# A minibinder against a metallo-beta-lactamase domain

Our target was a bacterial metallo-beta-lactamase domain-containing protein. The site took in a helix, several strands and the nearby loops, and we approached it with a helical minibinder of 71 residues.

The target sequence: MGDGFFPFHFDDLRAMIKYLDRINRGPLDLDGVLVDTIPLQHPQGGFGFRFREGEKTFIFLTDNELRDDAWTGRSPQDYAEFCRDADILVHDAQYTPEEIADRRGWGHSDYLSVVRLALEANVKRLILFHHDPSRKDVQVMAMKVLCDDFVRKEGATLVVEAAMENSEFDL

The starting binder: MSEEEKKEIAIELIEFLLKKGKEKAKDSDPELLKELEAYEKEFREAVAKGGNFAEVAKYFRKALKLFRRSR

A model of the two together, with the target as the first chain:
């Protein structure tokens, strides 16, 4: 199985659930690495994570739906602020822009919305993560080409990478 | 937050990062998988000795680094 990352669900982090009110008050310092969280917009819940070590920032938002009318009360702008100036953002990009209209409320994002988030947040590298095992490697590469073209037309320097289910194929 | 509460959270986060790193590495990077398994064993032995929060927290940076490499 080469499906990449799994989201950080509440059920998987029992101590964080137990101490939630104290964790949410500010970053936890683990030997010089600051750890922050943000609730994910996903039907099963979960946490996004921001890890800061010195000036380097690494962020996971791996089952997250980007829209203004989401049930958590958080907007795409709120996630852009969480991601501000990140060195690496890993984000869920399960759907095409055409598919998302029929997938509202499923807890995932289309890849174009994710690229726009990364551009708004001034992210350096975006890693698109998806959960659809039926999507073929050529479809994933086509998505990357479209994302790269969009970044180029915006005049931006964002690096977009795609997590491939079958890593035996090239970039 | 008490030291014991922080220790409990640190253990949970380190274990989670190592678990997810192994899941990613098992089909893509056998050398990284071996490194993750060896580090997990080292960490579990440290926890079994009853170290305090500071001693446990020292394992987080490498766990995160290995997790990032597994992507």
């Amino acid at each position: 199985m080469g499906d990449g990352f799994f989201p950080f669900h509440f059920d998987d982090l029992r101590a964080m659930i137990k101490y939630l009110d104290r964790i949410n008050r500010g970053p936890l310092d683990l030997d010089g690495v600051l750890v922050d969280t943000i609730p994910l917009q996903h039907p099963q819940g979960g946490f996004g994570f921001r890890f800061r070590e010195g000036e380097k920032t690494f962020i996971f938002l791996t089952d997250n739906e980007l829209r203004d009318d989401a049930w958590t009360g958080r907007s795409p702008q709120d996630y852009a602020e969480f991601c501000r100036d990140a060195d690496i953002l890993v984000h869920d990009a399960q759907y095409t822009p055409e598919e998302i209209a029929d997938r509202r409320g499923w807890g995932h994002s289309d890849y174009l919305s994710v690229v726009r988030l990364a551009l708004e947040a001034n992210v350096k590298r975006l890693i698109l993560f998806h959960h659809d095992p039926s999507r073929k490697d050529v479809q994933v590469m086509a998505m990357k080409v479209l994302c790269d073209d969009f970044v180029r037309k915006e005049g931006a320097t964002l690096v977009v990478e795609a997590a491939m289910e079958n890593s035996e194929f090239d970039l | 937050m008490s030291e014991e509460e922080k220790k409990e959270i640190a253990i949970e986060l380190i274990e989670f990062l190592l678990k997810k790193g192994k899941e990613k590495a098992k089909d893509s990077d056998p050398e990284l998988l071996k490194e993750l398994e060896a580090y997990e064993k080292e960490f579990r032995e440290a926890v079994a000795k009853g170290g305090n929060f500071a001693e446990v927290a020292k394992y987080f940076r490498k766990a995160l680094k290995l997790f990032r490499r597994s992507r």

All the structures and outcomes here came from model predictions, and none from experiment. Changes were always made in the binder, and each mutant was compared with the baseline, the best design up to that point.

## The faces of helices 1 and 3

We began with E5N/F16L/F53W. Binder Glu5 had paired with target Arg22 and touched Tyr19, while Phe16 lay against the target's Phe8, Asp12 and Leu13, and Phe53 against its Leu30. In silico, this mutant should lower affinity sharply. No reliable pose emerged, and the lost charge could not be separated from the altered rings.

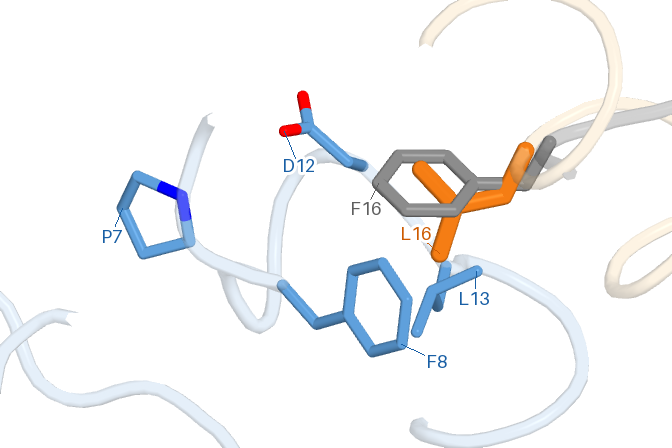
F16L on the baseline pose, with the old side chain gray, the new one orange, and target Pro7, Phe8, Asp12 and Leu13 blue. The close-ups each come from a single predicted structure, whose polar contacts are dashed; some don't hold up in repeat predictions, and the text doesn't count them.

Next came K24R/R61L/L64W. Lys24 had grazed target Gly4, and Leu64 rested on target Phe51. Arg61 touched target Val33, hydrogen-bonded to the Asp31 backbone and formed a salt bridge with Glu53. Per the model, these changes probably impair recognition severely. The binder found no convincing placement. Leucine could not make arginine's polar bonds, and tryptophan may have been too bulky.

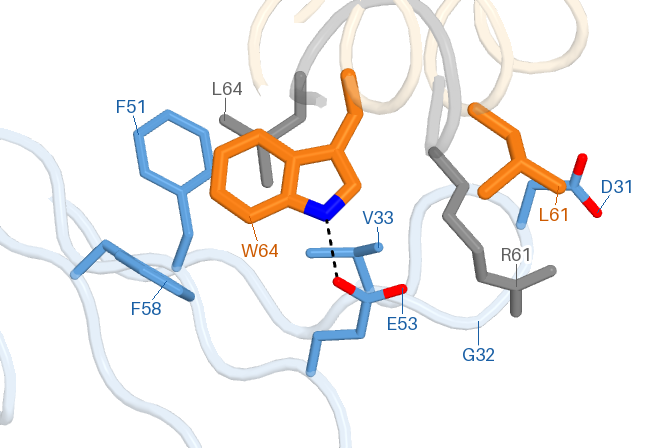
L64W and R61L beside target Asp31, Val33, Phe51, Glu53 and Phe58.

In K6M/F16L/K24I, Phe16 and Lys24 changed again, along with Lys6, which had leaned on target Leu28. Under this variant, interaction was predicted to be strongly disfavoured. The pose was again uncertain. F16L had appeared in both this mutant and the first, which cast suspicion on it without isolating it.

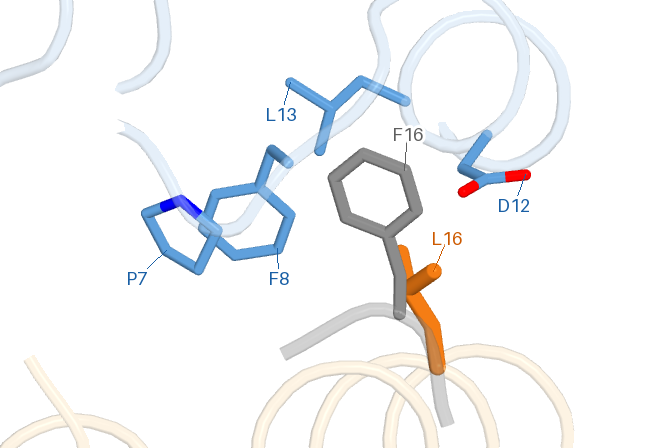
F16L near target Pro7, Phe8, Asp12 and Leu13.

## Around the target's helix

Then we had I9V/K65R. Ile9 had nestled among target Ala15, Met16, Tyr19, Ile23 and Leu28, whereas Lys65 made no lasting contact. In silico, the pair should raise affinity, and it became the baseline. Valine kept the same neighbours, Arg65 stayed clear of the target, and binder Met1 now reached target Tyr19. Perhaps the smaller branched side chain let helix 1 settle better, though neither change was tested alone.

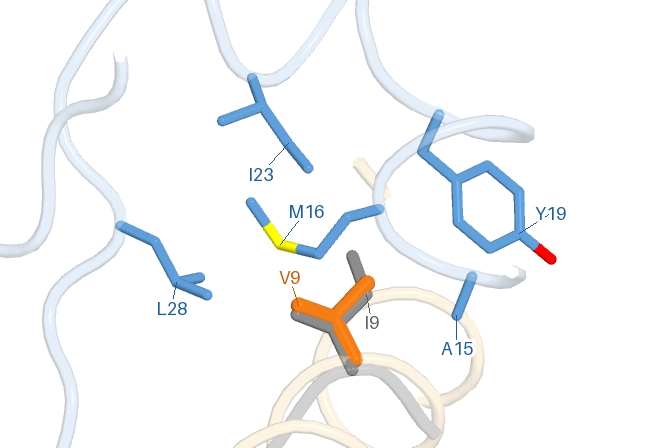
I9V among target Ala15, Met16, Tyr19, Ile23 and Leu28.

E12Q/R61K altered Arg61, by now salt-bridged to target Asp31 as well as Glu53, and Glu12, which lay along target Leu13 to Ala15 and hydrogen-bonded to the backbone of Arg14 and Ala15. Per the model, this probably impairs recognition. Gln12 touched only target Met16, and Lys61 held Glu53 but let go of Asp31. Binder Val9 also lost target Ala15 and Met16. A carboxylate suits exposed backbone amides, and arginine offers more hydrogen bonds than lysine, so either change may have cost something.

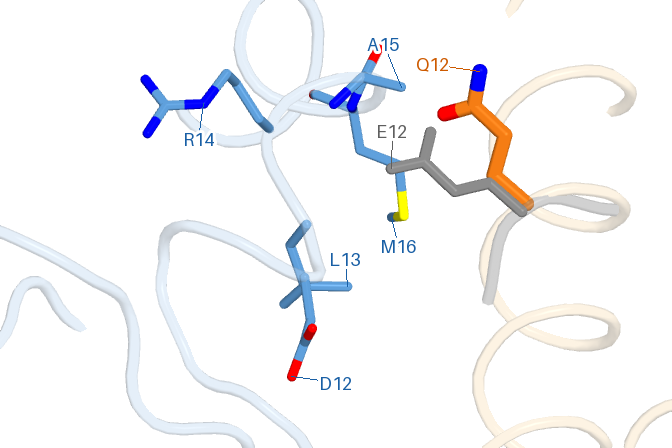
E12Q beside the target stretch from Asp12 to Met16.

At the amino terminus we tried M1I/E5G. Met1 had covered target Tyr19 and Arg22, the same residues that Glu5 engaged. Interaction was expected to be heavily disfavoured. The binder adopted a different pose, with Ile1 merely brushing target Arg22 and Ile23, and Gly5 out of steady contact. Losing the salt bridge and putting flexible glycine in a helix could both have loosened this end.

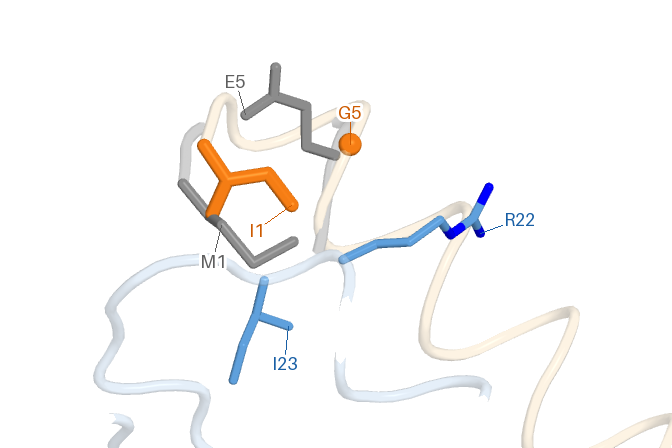
M1I and E5G near target Arg22 and Ile23, with the old binder laid onto the new pose.

V9A/R69K changed Val9, in its hydrophobic pocket, and Arg69, which had only skimmed target Glu168 and Asp170. In silico, affinity should fall steeply. No dependable complex was predicted. Since lysine preserved the charge, the likelier explanation was that alanine left the pocket underfilled.

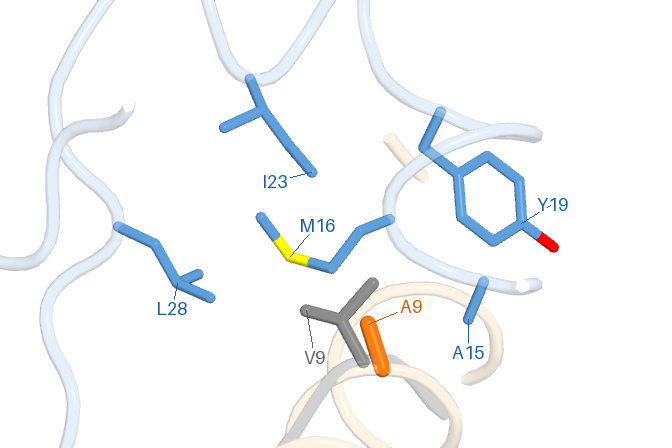
V9A on the baseline pose, among target Ala15, Met16, Tyr19, Ile23 and Leu28.

M1D/E12V/A57R involved Met1 on target Tyr19 and Arg22, Glu12 on the target's backbone, and Ala57 on its Leu30. Per the model, recognition probably suffers badly. The binder had no settled position. Valine's side chain could accept no hydrogen bonds, and the other changes put charges where nonpolar groups had packed.

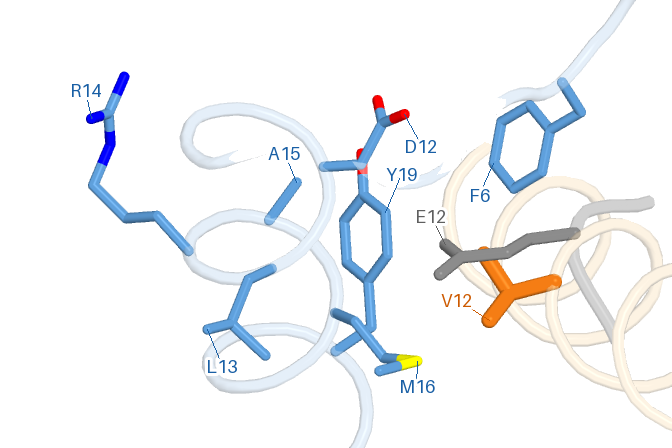
E12V near target Leu13, Arg14, Ala15 and Met16.

V9I/F16Y/R61M restored isoleucine to Val9's pocket, added a hydroxyl to the ring facing target Phe8, and replaced the arginine holding target Asp31 and Glu53. The prediction was a strongly disfavoured interaction, with no trustworthy pose. Isoleucine had been accommodated in the starting design, so the hydroxyl or the lost salt bridges seemed more plausible causes.

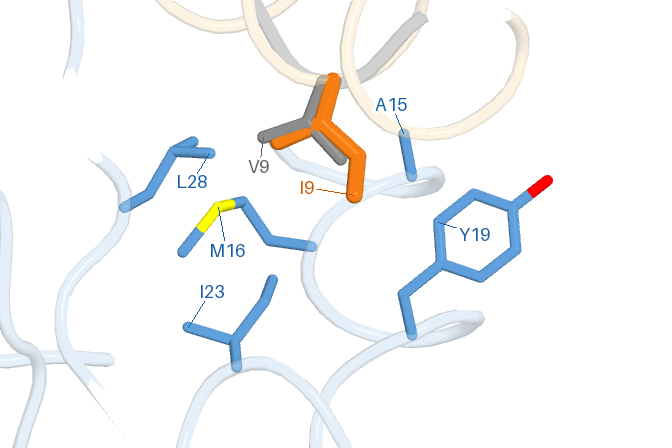
V9I on the baseline pose, among target Ala15, Met16, Tyr19, Ile23 and Leu28.

Next was E8M/G21V. Glu8 had touched target Ala15 and Tyr19, hydrogen-bonding to the tyrosine, while Gly21 had no regular partner. In silico, this should lower affinity. The pose shifted, Met8 kept only the packing on Tyr19, and Val21 found no partner. Binder Met1 lost target Tyr19, and Val9 lost target Ala15 and Met16. The missing hydrogen bond may have helped hold helix 1 in place.

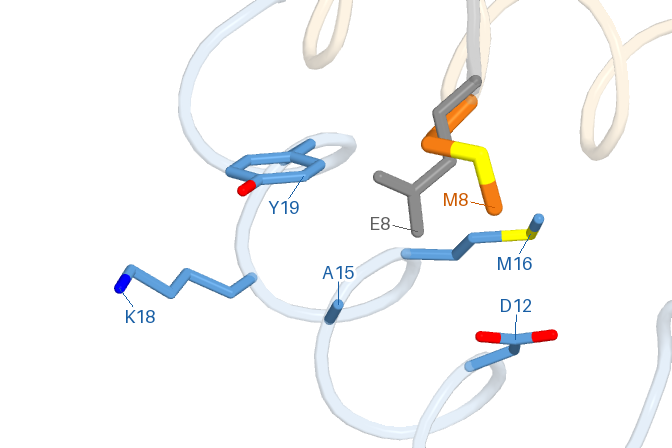
E8M beside target Ala15, Met16, Lys18 and Tyr19.

## Along the target's strands

E12V/R68G changed the backbone-binding Glu12 together with Arg68, which had lain against target Phe58 and Leu171. Per the model, recognition is probably much impaired. No clear pose remained, possibly because contacts on both binder helices were removed at once.

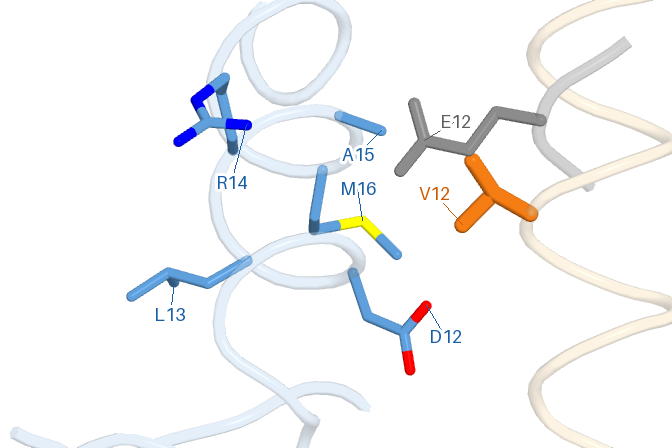
E12V alongside target Asp12 to Met16.

F16M/K24N/R68V revisited Phe16, on target Phe8, Asp12 and Leu13, and Arg68, on target Phe58 and Leu171; Lys24 now had no stable contact. Interaction was computed to be greatly disfavoured. In a shifted pose, Met16 kept only target Phe8, Val68 met target Phe169, and Asn24 remained free. Binder Phe53 gained target Leu28, but helix 1 lost contacts with target Ala15 and Tyr19. Methionine and valine may have been poor substitutes for a flat ring and a long side chain.

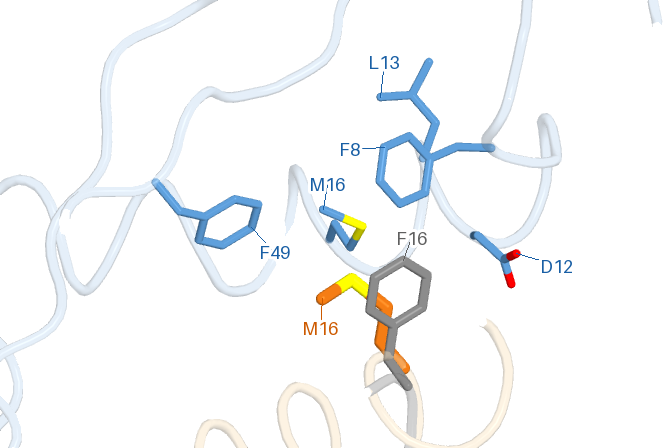
F16M near target Phe8, Asp12, Leu13, Met16 and Phe49.

In V9Q/R68L, the original residues were Val9, against the target's helix, and Arg68, over its Phe58. In silico, affinity should drop substantially. The model could not place the binder reliably. A polar amide probably suited the greasy pocket poorly, although the arginine's loss may also have mattered.

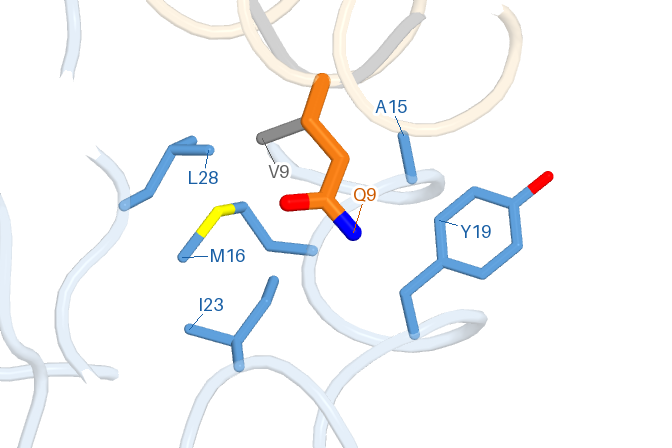
V9Q on the baseline pose, among target Ala15, Met16, Tyr19, Ile23 and Leu28.

L64R/R65Q replaced Leu64, on target Phe51, and Arg65, which had no steady contact. Per the model, this probably damages recognition severely. The pose was unresolved. Like the earlier tryptophan, arginine may have been too large, and it also brought charge to a hydrophobic surface.

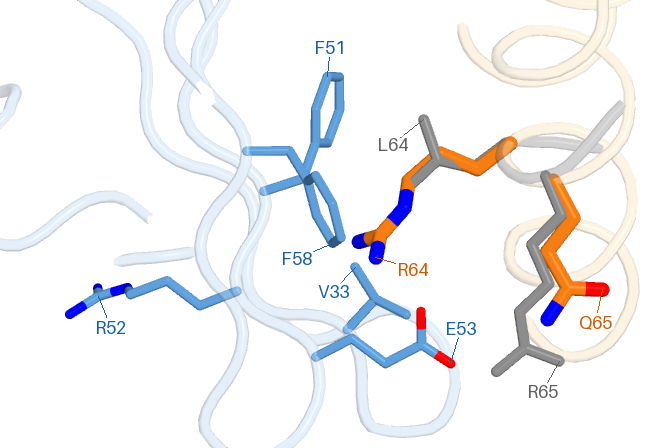
L64R and R65Q on the baseline pose, near target Val33, Phe51, Glu53 and Phe58.

## The hydrophobic centre

Then came D27N/Y39E/F60A. Neither Asp27 nor Tyr39 had steadily touched the target, but binder Phe60 packed against its Leu30, Val33, Val35 and Phe51. Under this variant, interaction was predicted to be favoured, and it became the baseline. Ala60 kept only target Leu30, Asn27 brushed target Met164 and Ser167, and Glu39 made no lasting contact.

The pose shifted, so that binder Leu13 gained target Leu30, and binder Phe16 traded the target's Asp12 and Leu13 for its Phe49 and Phe60. Binder Glu8 lost target Ala15. Removing a bulky ring may have let helix 1 reach the strands, though the other changes could have contributed.

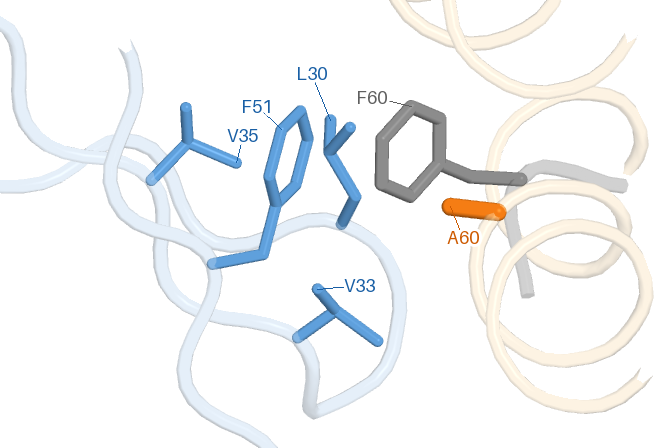
F60A beside target Leu30, Val33, Val35 and Phe51.

On that baseline we tried E8F/F53G, changing the glutamate bonded to target Tyr19 and the ring on target Leu30. In silico, these changes should weaken affinity greatly. No credible pose was found. As with methionine at position 8, the hydrogen bond was no longer possible, and glycine removed packing while perhaps destabilising helix 3.

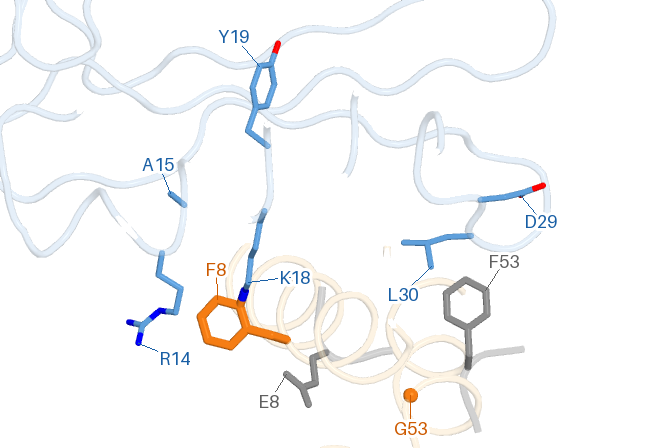
E8F and F53G near target Ala15, Tyr19, Asp29 and Leu30.

Then we had L13I/L17M/R71V. Binder Leu13 had touched target Met16, Leu30, Val35 and Phe49, Leu17 lay on the target's Phe51 and Phe60, and Arg71 just reached its Ala162. Per the model, this mutant probably enhances recognition, and it was carried forward. Ile13 kept target Leu30 and Val35, and Met17 kept target Phe51. Val71 packed against target Phe58, Val90 and Ile127, and binder Phe67 also gained Phe58. Binder Val9 lost target Met16, and Glu12 lost target Leu13 and its bond to the Arg14 backbone. The new hydrophobic cluster may have outweighed those losses, but no single change could be credited.

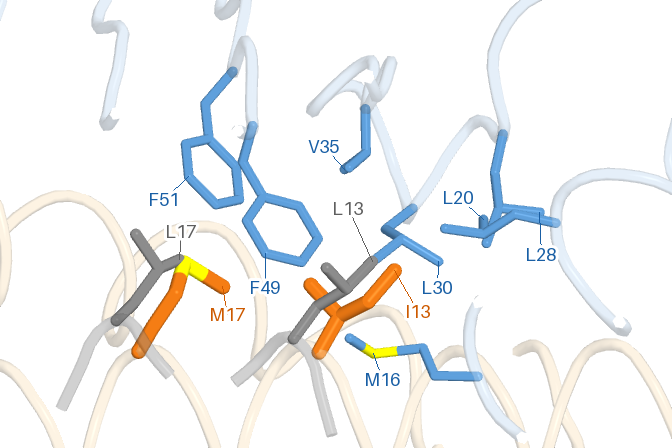
L13I and L17M among target Met16, Leu30, Val35, Phe49 and Phe51.

## The whole interface

That mutant was the best overall, carrying I9V/L13I/L17M/D27N/Y39E/F60A/K65R/R71V. It was predicted to bind far better than the starting design, with a confidently modelled interface.

The final sequence: MSEEEKKEVAIEIIEFMLKKGKEKAKNSDPELLKELEAEEKEFREAVAKGGNFAEVAKYARKALRLFRRSV

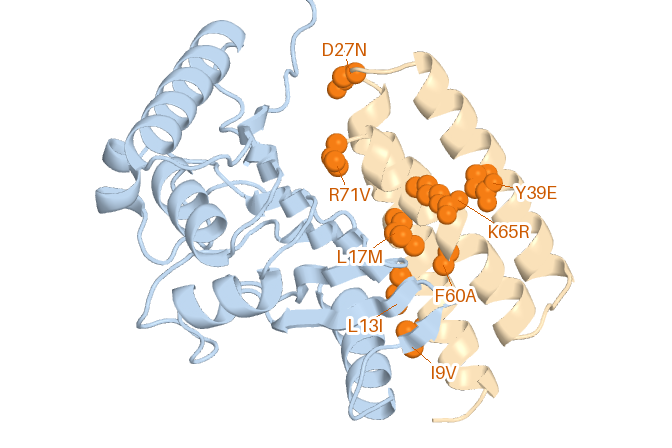
The final complex, with the target pale blue, the binder pale orange and the side chains that differ from the start as orange spheres.

So what did this target want? Bearing in mind that changes always came in groups, the predictions favoured a well-fitted hydrophobic core. It had binder Val9 on target Tyr19 and Leu28, Ile13 and Phe53 around target Leu30, and Phe16 among the target's Phe8, Phe49 and Phe60. Binder Met17, Leu64, Phe67 and Val71 extended it across target Phe51 and Phe58, and a small residue suited binder position 60.

Around that core, they favoured binder Glu5 facing target Arg22, Glu8 facing Tyr19, and Arg61 holding the target's Asp31 and Glu53. Binder Arg65 and Arg68 also paired with Glu53 in the end, although Arg68 sat close to the like-charged target Lys56. Binder Glu12 seemed useful early but was no longer a steady contact.

The predictions argued against alanine or glutamine at binder position 9, bulk or charge at 64, and glycine at helical contact positions. Every mutant that replaced the binder's Phe16, Arg61 or Arg68 also fared worse in the model, so those were residues to keep.